Substitutions in a minibinder against a 4Fe-4S binding domain-containing protein

A tyrosine, set directly after a proline, marked the binding site on the target, a 4Fe-4S binding domain-containing protein from Proteinivoraceae. It lay in a helical stretch that mixed nonpolar side chains with arginines. The starting design was a helical minibinder of 85 residues. All structures and effects on binding described here came from computation, not experiment.

Target sequence: MNMYNDYIIKILVEEHSIDVVSFGEKSDGTKYVIAGVILPKGLRDTQNLVDVSGSYFQLFNKLRKGFAQSFSLLERYNYRCQGVSPISVKEDLRGLARIAGIGERGLNRSILHKDYGCNLLFSAFYTNAPIKPFRGKVPDYCFKCGACIEVCPGKAISQRGVSIPRCTPYSLRACQKCLDICPVGNKKEDIYERKNFDNR

Starting binder: NFLEEYFSDENLEEWREILEEFLRRARGDPEARRIIRERLDLTERIMRAKRRGDMEEARRYMMRYLAFEMRNKEQIMAIWDKYLN

Computed backbone of the complex, before any changes:
């Protein structure tokens, strides 16, 4: 149990309705908080840029407000904080999420959360506050079903991973077919199926 | 770290191989060949700059590569759809 982890969780989850919070440590010893918000279903359909733009701004703003309150708390205790934007090109937010134990990458290279699958927008902040990072084996929720392989228009996905050169022309058009088809994160159906199996 | 992953030596070599194969398959398709040749030239310029250790020059060609992809994304996707199989 860690007092600063509890403070940060209360701020982000309880006061700012952020859906996922975890704590990590990079190989160089830098500690960080990683946060995720659920992407609404409309955000996977990139053909409506006006709605997508507005909805992303609301998600960015939620993360920013929660981080600002967390920074205020930690800085009162004389710790430093540095935010990482959800759209940062300088940091690998998915890698940070993996190290923090949220989930392994699936075949489609996305981080798969147990309840939300690949339907999360991540952001993070670095801190020298004495948070307790995740330790242990990163859980792997991908059951290698191959649905993403089948649907990929670039044939970029195999059991070995994703070819960026094969994927890129489609990703430039905001292709999300491998994310949309992934069965991990169909929370309603997953819960129903798990309940039926547990009643066996 | 995006530019480093996207233009890794492994990805650049795969780009080159794909584009060279597409040139063979696109005989008689001059619009596709023009696009393919320009991407191949940029790919090779990045590879050469990296080999020389000139990362500022490599970065300049990487940005031109990305700009070319954005300007021509419809044509590039059509080429992939037609010749990737």
């Amino acid at each position: 149990m860690n007092m600063y982890n509890d403070y940060i969780i209360k701020i982000l989850v309880e006061e700012h309705s952020i859906d996922v919070v975890s704590f990590g440590e990079k190989s160089d010893g830098t500690k960080y908080v990683i946060a995720g918000v659920i992407l609404p279903k409309g955000l996977r359909d990139t053909q409506n840029l006006v709605d997508v733009s507005g909805s992303y701004f609301q998600l960015f703003n939620k993360l920013r407000k929660g981080f600002a309150q967390s920074f205020s708390l930690l800085e009162r205790y004389n710790y430093r904080c540095q935010g990482v934007s959800p759209i940062s090109v300088k940091e690998d937010l998915r890698g940070l999420a993996r190290i923090a134990g949220i989930g392994e990458r699936g075949l489609n290279r996305s981080i798969l959360h147990k309840d939300y699958g690949c339907n999360l927008l991540f952001s993070a902040f670095y801190t020298n506050a004495p948070i307790k990072p995740f330790r242990g084996k990163v859980p792997d929720y991908c059951f290698k079903c191959g649905a993403c392989i089948e649907v990929c228009p670039g044939k970029a996905i195999s059991q070995r991973g994703v070819s960026i050169p094969r994927c890129t022309p489609y990703s430039l058009r905001a292709c999300q077919k491998c994310l949309d088809i992934c069965p991990v994160g169909n929370k309603k159906e997953d819960i129903y199926e798990r309940k039926n199996f547990d009643n066996r | 770290n995006f530019l480093e992953e996207y233009f890794s030596d492994e990805n650049l070599e795969e780009w080159r191989e794909i584009l060279e194969e597409f040139l063979r398959r696109a005989r008689g398709d001059p619009e596709a060949r023009r696009i393919i040749r320009e991407r191949l030239d940029l790919t090779e310029r990045i590879m050469r700059a990296k080999r020389r250790g000139d990362m500022e020059e490599a970065r300049r060609y990487m940005m031109r590569y990305l700009a070319f992809e954005m300007r021509n994304k419809e044509q590039i996707m059509a080429i992939w759809d037609k010749y990737l199989n």

Helices 1 and 2 of the binder met target residues Ile164, Pro165 and Thr168, while helix 4 covered the target's Pro169, Tyr170, Leu172 and Arg173. Each mutant was made from the best design so far, called the parent sequence. Every substitution was in the binder, and residues numbered above 85 are always the target's.

The first mutant was E5G/Y6F/W15H/E74G. The binder's Glu5 and Glu74 had formed salt bridges with Arg109 and Arg173, respectively, Tyr6 had touched Ile164 and Thr168, and Trp15 had covered Pro165 and Thr168. With these substitutions, the binder was predicted to bind far less tightly. No reliable complex emerged. Removing acidic partners of the target's arginines was a plausible cause, as was placing flexible glycines in helices, but the effects could not be separated.

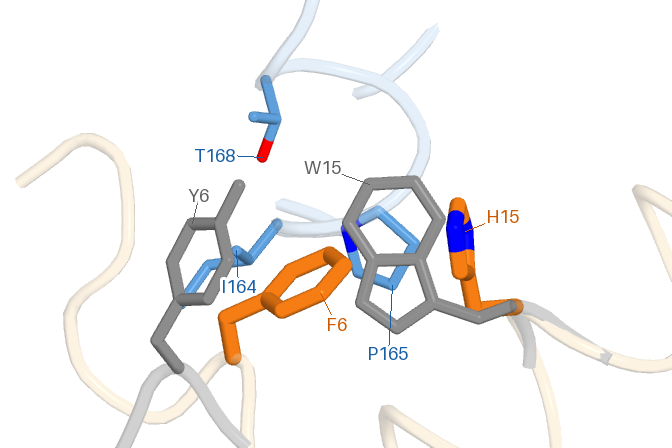
Y6F and W15H laid onto the parent's pose near target Ile164, Pro165 and Thr168, with old side chains gray, new ones orange and target residues blue. Dashes in these pictures mark polar contacts in a single prediction; the text goes by what most predictions agree on, which may be fewer bonds.

K73R/M77H altered helix 4, where Lys73 had only grazed Leu172 and Arg173, and Met77 had rested against Tyr170 and Arg173. There was reason to expect stronger binding, and this mutant became the parent sequence. Arg73 settled against Leu172 and His77 kept both of the methionine's partners, although Glu5 drew away from Ile164. The longer arginine may have covered the leucine better, or the flat histidine ring may have suited its neighbors.

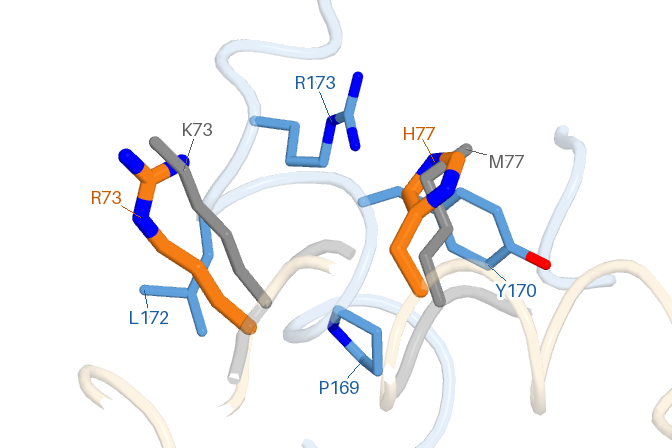
M77H and K73R with target Pro169, Tyr170, Leu172 and Arg173.

Y6N replaced the helix 1 tyrosine that lay against Ile164 and Thr168. As a variant of the parent sequence, it was predicted to be a far weaker binder. It could not be placed on the target with confidence. Asparagine, short and polar, probably offered too little hydrocarbon to cover Ile164.

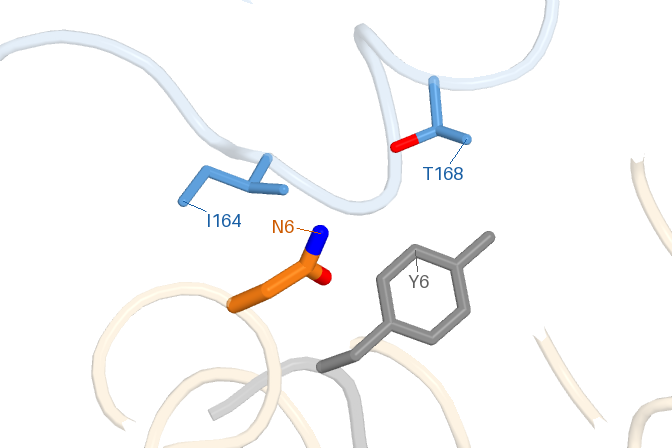
Y6N with target Ile164 and Thr168.

W15F reduced the size of the helix 2 ring that rested on Pro165. Its computed effect on binding was favorable, and it was carried forward. Phe15 still covered the proline. Elsewhere Glu5 regained Ile164, Ile18 reached Arg166 and Asn85 hydrogen-bonded to Lys155, while Tyr6 lost its packing against Thr168. Aromatic rings pack well against proline, and the smaller one may have let the surrounding binder residues sit closer.

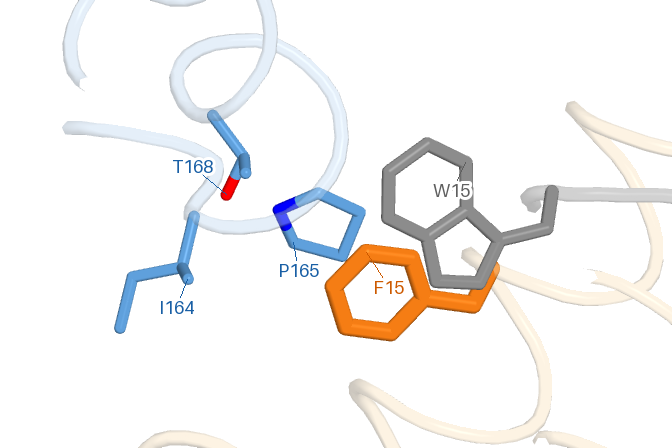
W15F with target Ile164, Pro165 and Thr168.

I35V/I76V shortened Ile35 in helix 3, which had no lasting contact with the target, and Ile76 in helix 4, which touched Pro169. With this pair, the modelled binder held the target less tightly, and the parent sequence was retained. Val76 still met Pro169, and Val35 remained off the interface. Some contacts formed, including Leu84 with Arg166, but Arg173 lost its packing with Glu74 and its hydrogen bond with His77. The contacts did not show which valine was responsible.

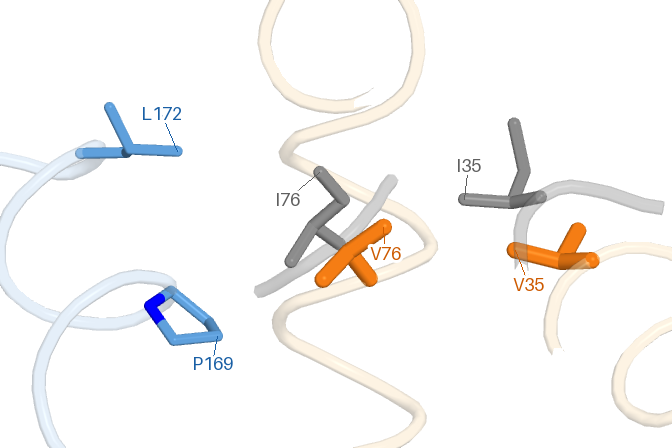
I76V and I35V, with target Pro169 and Leu172.

E69K/E74L replaced two acids of helix 4. Glu69 had lain against Leu172, and Glu74 had paired with Arg173. Binding was expected to be weaker, so neither substitution was kept. Lys69 retained Leu172 and hydrogen-bonded to Thr168, whereas Leu74 touched Arg173 without balancing its charge. The salt bridge from Glu14 to Arg166 also disappeared. A more positive binder may have been a poorer match for this arginine-rich surface.

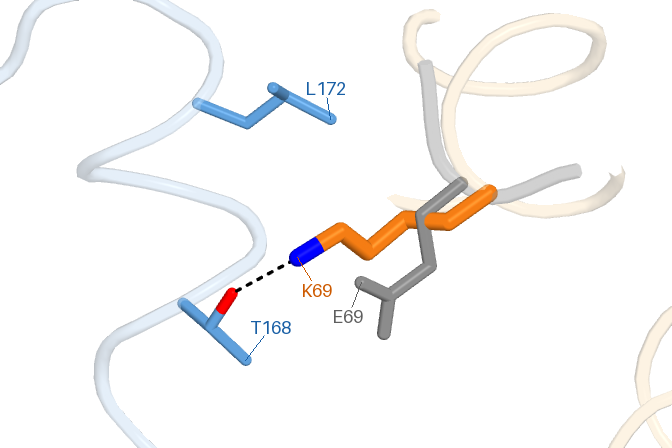
E69K with target Thr168 and Leu172.

Y6K/R59E/I76V/W80A involved helices 1 and 4. Tyr6 had touched Ile164 and hydrogen-bonded to Thr168, Arg59 had lacked a steady partner, Ile76 had met Pro169, and Trp80 had covered Pro169 and Tyr170. This variant was predicted to be a stronger binder and became the parent sequence. Lys6 lay against Ile164, Glu59 formed a salt bridge with Lys90, Val76 touched both Pro169 and Leu172, and Ala80 kept the tryptophan's partners. Lysine's long hydrocarbon stem may have supplied what asparagine could not, and alanine may have allowed helix 4 a closer approach. No substitution could be credited alone, and I76V had now appeared in both a loss and a gain.

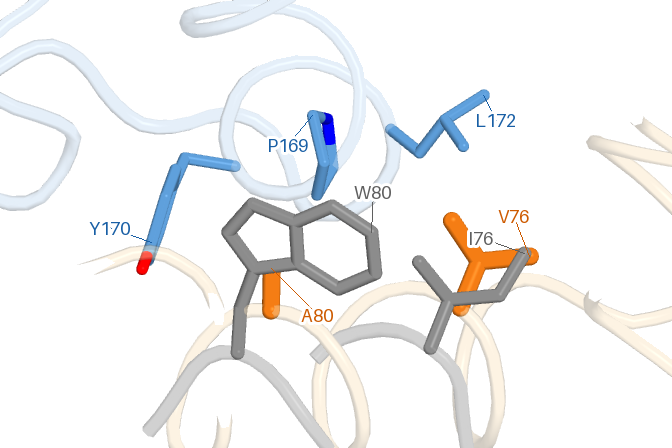
W80A and I76V with target Pro169, Tyr170 and Leu172.

F2V/E69Q/L84Y/N85W reached both ends of the binder. Phe2 had shared a backbone hydrogen bond with Val89, and Glu69 had touched Leu172. In the terminal loop, Leu84 had lain against Gly154 and Arg166, while Asn85 had touched Lys155 and hydrogen-bonded to Arg166 and the Pro153 backbone. The computed effect was unfavorable, and the mutant was set aside. Val2 added packing against Val89, Gln69 kept Leu172, and Tyr84 added hydrogen bonds, but Trp85 kept only Lys155. Losing the asparagine's hydrogen bonds may have mattered, though the contacts as a whole did not explain the decline.

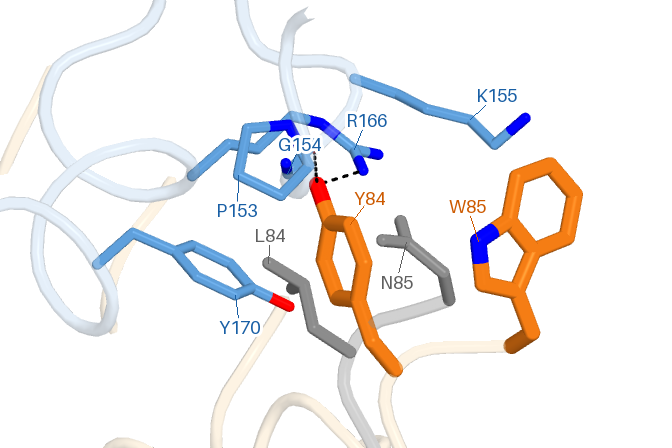
L84Y and N85W with target Pro153, Gly154, Lys155, Arg166 and Tyr170.

K6T/E14V/E69H/H77W spanned the interface. Lys6 had touched Ile164, Glu14 had hydrogen-bonded to Ser163 and lain against Pro165, Glu69 had met Leu172, and His77 had engaged Tyr170 and Arg173. With these substitutions, the binder was predicted to bind far less tightly. It shifted on the target, so that Thr6 and His69 met Ile87, Trp77 lay against Lys90, Glu91 and Asp92, and Val14 had no steady partner. Lost hydrogen bonds or the added bulk at position 77 may have disfavored the original placement.

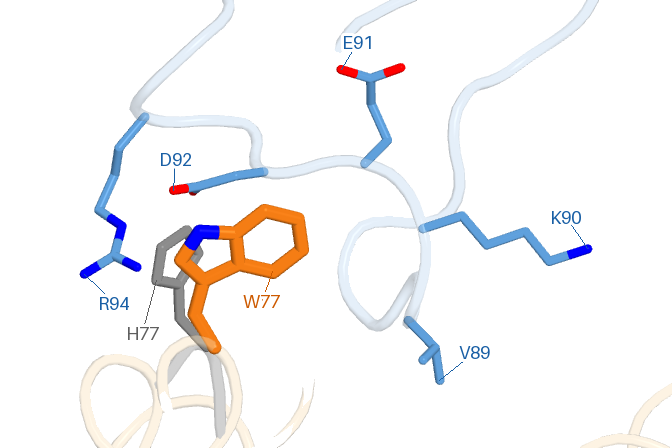
H77W near target Val89, Lys90, Glu91, Asp92 and Arg94, with the parent laid onto the mutant's pose.

N1Y/I18V/E69R/A80I was made from the same parent. Asn1 had brushed Val89 and Lys90, Ile18 had touched Pro165, Glu69 had met Leu172, and Ala80 had faced Pro169 and Tyr170. There was reason to expect much weaker binding. No dependable pose was found, so crowding by the branched Ile80 and repulsion between Arg69 and the basic site remained only possibilities.

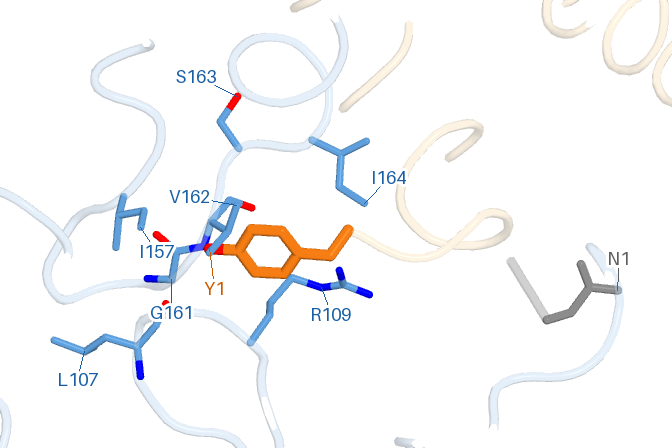
N1Y laid onto the parent's pose, with target residues including Leu107, Arg109 and Ile164.

K6I/L84E changed the lysine beside Ile164 and the loop leucine beside Gly154 and Arg166. Relative to the parent sequence, it was a far weaker binder in the prediction. Its position on the target was uncertain. Isoleucine may have lacked the reach of lysine, or glutamate may have brought a charge where nonpolar packing was preferred.

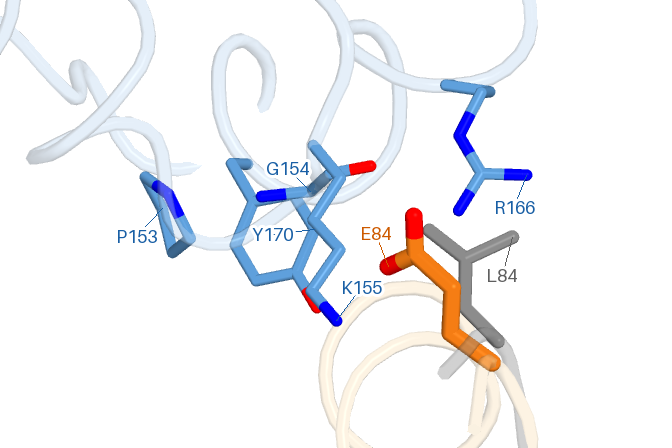
L84E laid onto the parent's pose near target Pro153, Gly154, Lys155, Arg166 and Tyr170.

L84D changed only the leucine that touched Gly154 and Arg166. The computed effect was strongly unfavorable, and again no trustworthy complex resulted. Although an acid might seem a natural partner for Arg166, arginine also offers a hydrocarbon stem. Position 84 probably served to cover that surface, a task poorly suited to a small, charged side chain.

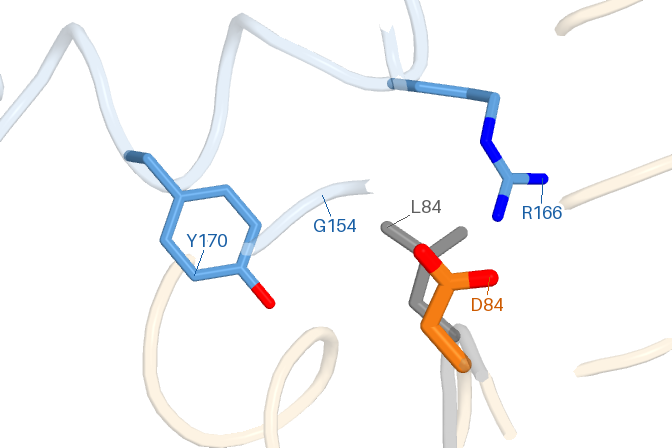
L84D laid onto the parent's pose near target Gly154, Arg166 and Tyr170.

L84I exchanged the same leucine for its isomer. With isoleucine, the modelled binder held the target about as tightly, and the parent sequence kept Leu84. Ile84 no longer touched Gly154, but it lay against Arg166 and hydrogen-bonded to it through the binder's backbone. Nonpolar bulk of about this size seemed to matter more than exact branching.

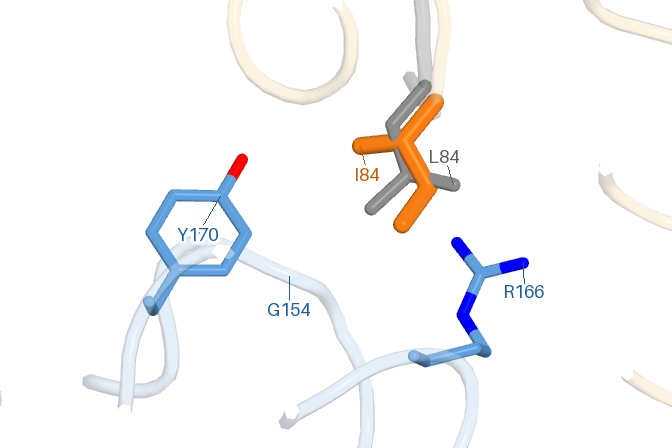
L84I with target Gly154, Arg166 and Tyr170.

E14G/I18T/E69A/E74L altered helices 2 and 4. Glu14 had hydrogen-bonded to Ser163 and, with Ile18, touched Pro165, while Glu69 had met Leu172 and Glu74 had paired with Arg173. Binding was expected to be far weaker. The mutant had no well-defined placement. Removing three acids opposite a basic surface and thinning the cover on Pro165 could both have contributed.

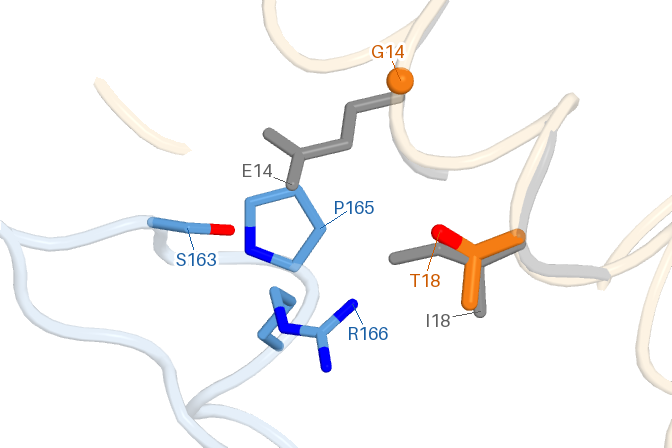
E14G and I18T laid onto the parent's pose near target Ser163, Pro165 and Arg166.

E5Y/I18N replaced Ile18, which rested on Pro165, and Glu5, which paired with Arg109 and touched Ile164 but also lay near the like-charged Asp92. As a variant of the parent sequence, it was predicted to be a much weaker binder. It adopted a different pose, in which Tyr5 lay against Arg109 and Ile164 while Asn18 scarcely reached Pro165. Any relief of repulsion was apparently outweighed by loss of the salt bridge, the proline packing or both.

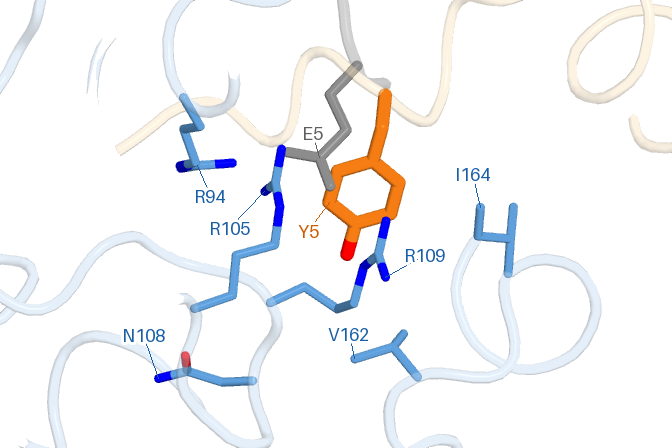
E5Y near target residues including Arg109 and Ile164, with the parent laid onto the mutant's pose.

E59Y replaced the helix 4 glutamate paired with Lys90. Its computed effect on binding was essentially null, and Glu59 was retained. Tyr59 found no steady partner, while the binder's Met70 gained contact with the target's Val50. Either the salt bridge contributed little or the new contact made up for it.

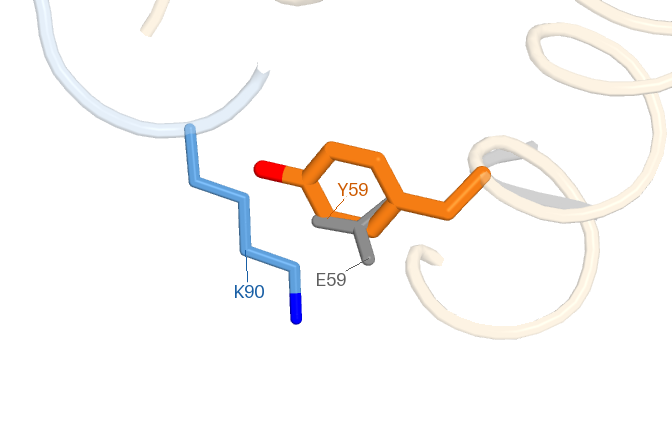
E59Y with target Lys90.

L3F/R73H changed Leu3 in helix 1, which had grazed Val89, and Arg73, which had rested on Leu172. With this pair, the binder was predicted to bind about as tightly, leaving the parent sequence in place. Phe3 packed against Val89, Asn1 met Lys90, and His73 touched and hydrogen-bonded to Arg173, which lost its hydrogen bond with His77. The gains and losses may have cancelled.

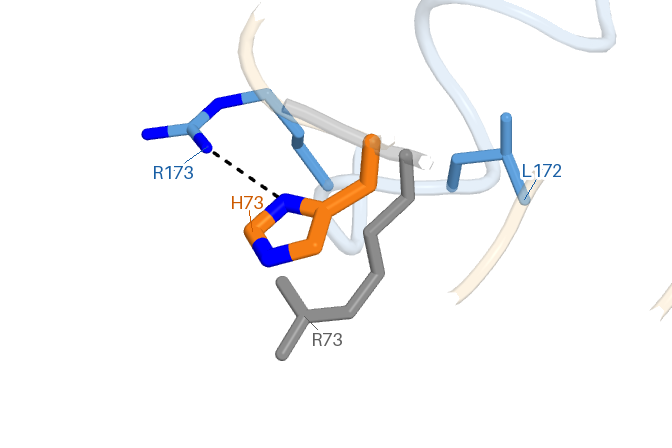
R73H with target Leu172 and Arg173.

L3E/E5L/E14T/A80L replaced Leu3 near Val89, Glu5 at Arg109 and Ile164, Glu14 at Ser163 and Pro165, and Ala80 against Pro169 and Tyr170. There was reason to expect far weaker binding. No reliable structure was available to explain it, but Leu5 could not form a salt bridge, and Leu80 may have fitted poorly where alanine had sat.

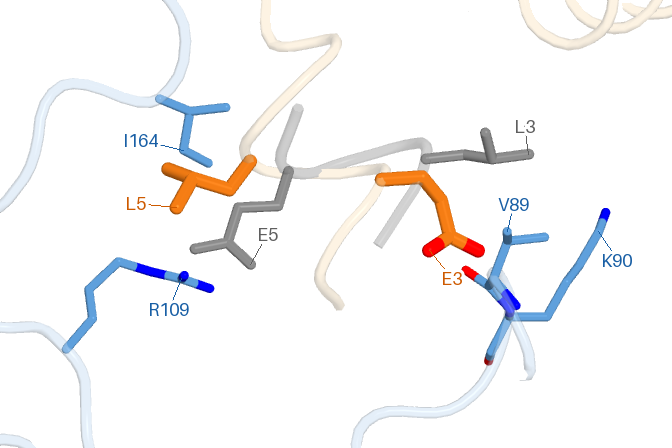
L3E and E5L laid onto the parent's pose near target Val89, Lys90, Arg109 and Ile164.

The best design overall was therefore the seventh mutant, which carried Y6K/W15F/R59E/K73R/I76V/M77H/W80A relative to the start. It was predicted to bind far better than the starting design, and its interface was modelled with confidence.

Final binder: NFLEEKFSDENLEEFREILEEFLRRARGDPEARRIIRERLDLTERIMRAKRRGDMEEAERYMMRYLAFEMRNREQVHAIADKYLN

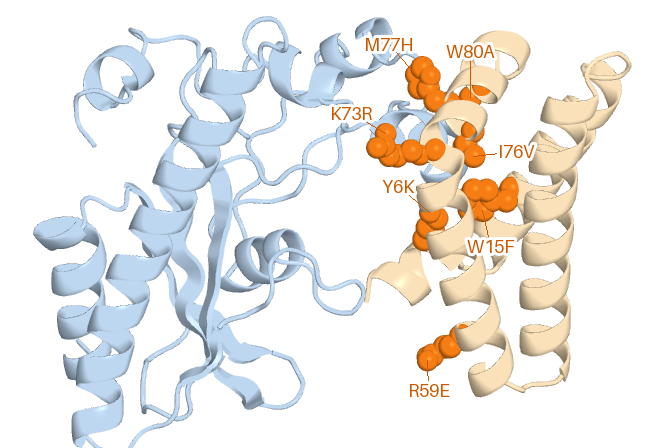
The whole final complex, with the target pale blue, the binder pale orange and side chains that differ from the start as orange spheres.

Taken together, the predictions favored a binder that covered the target's prolines with side chains of modest size. Phe15, which outperformed tryptophan as a single substitution, joined Ile18 on Pro165. Val76 and Ala80 covered Pro169, with Arg73 on Leu172 and His77 against Tyr170 and Arg173, although these four were introduced only in combinations. Binder position 6 appeared to need a side chain long enough to lie against Ile164, such as lysine or tyrosine, and position 84 did best with leucine or isoleucine against Arg166.

Around this packing, the predictions favored keeping the binder's Glu5 opposite Arg109, Glu74 opposite Arg173, Glu14 at Ser163 and Glu69 beside Leu172. Every mutant that replaced one of them fared worse, though always alongside other substitutions. Positions 3, 59 and 73 were more tolerant. The clearest things to avoid were short polar or charged residues at the packing positions, namely asparagine at 6 and aspartate at 84, followed less certainly by removal of the acids facing the target's arginines.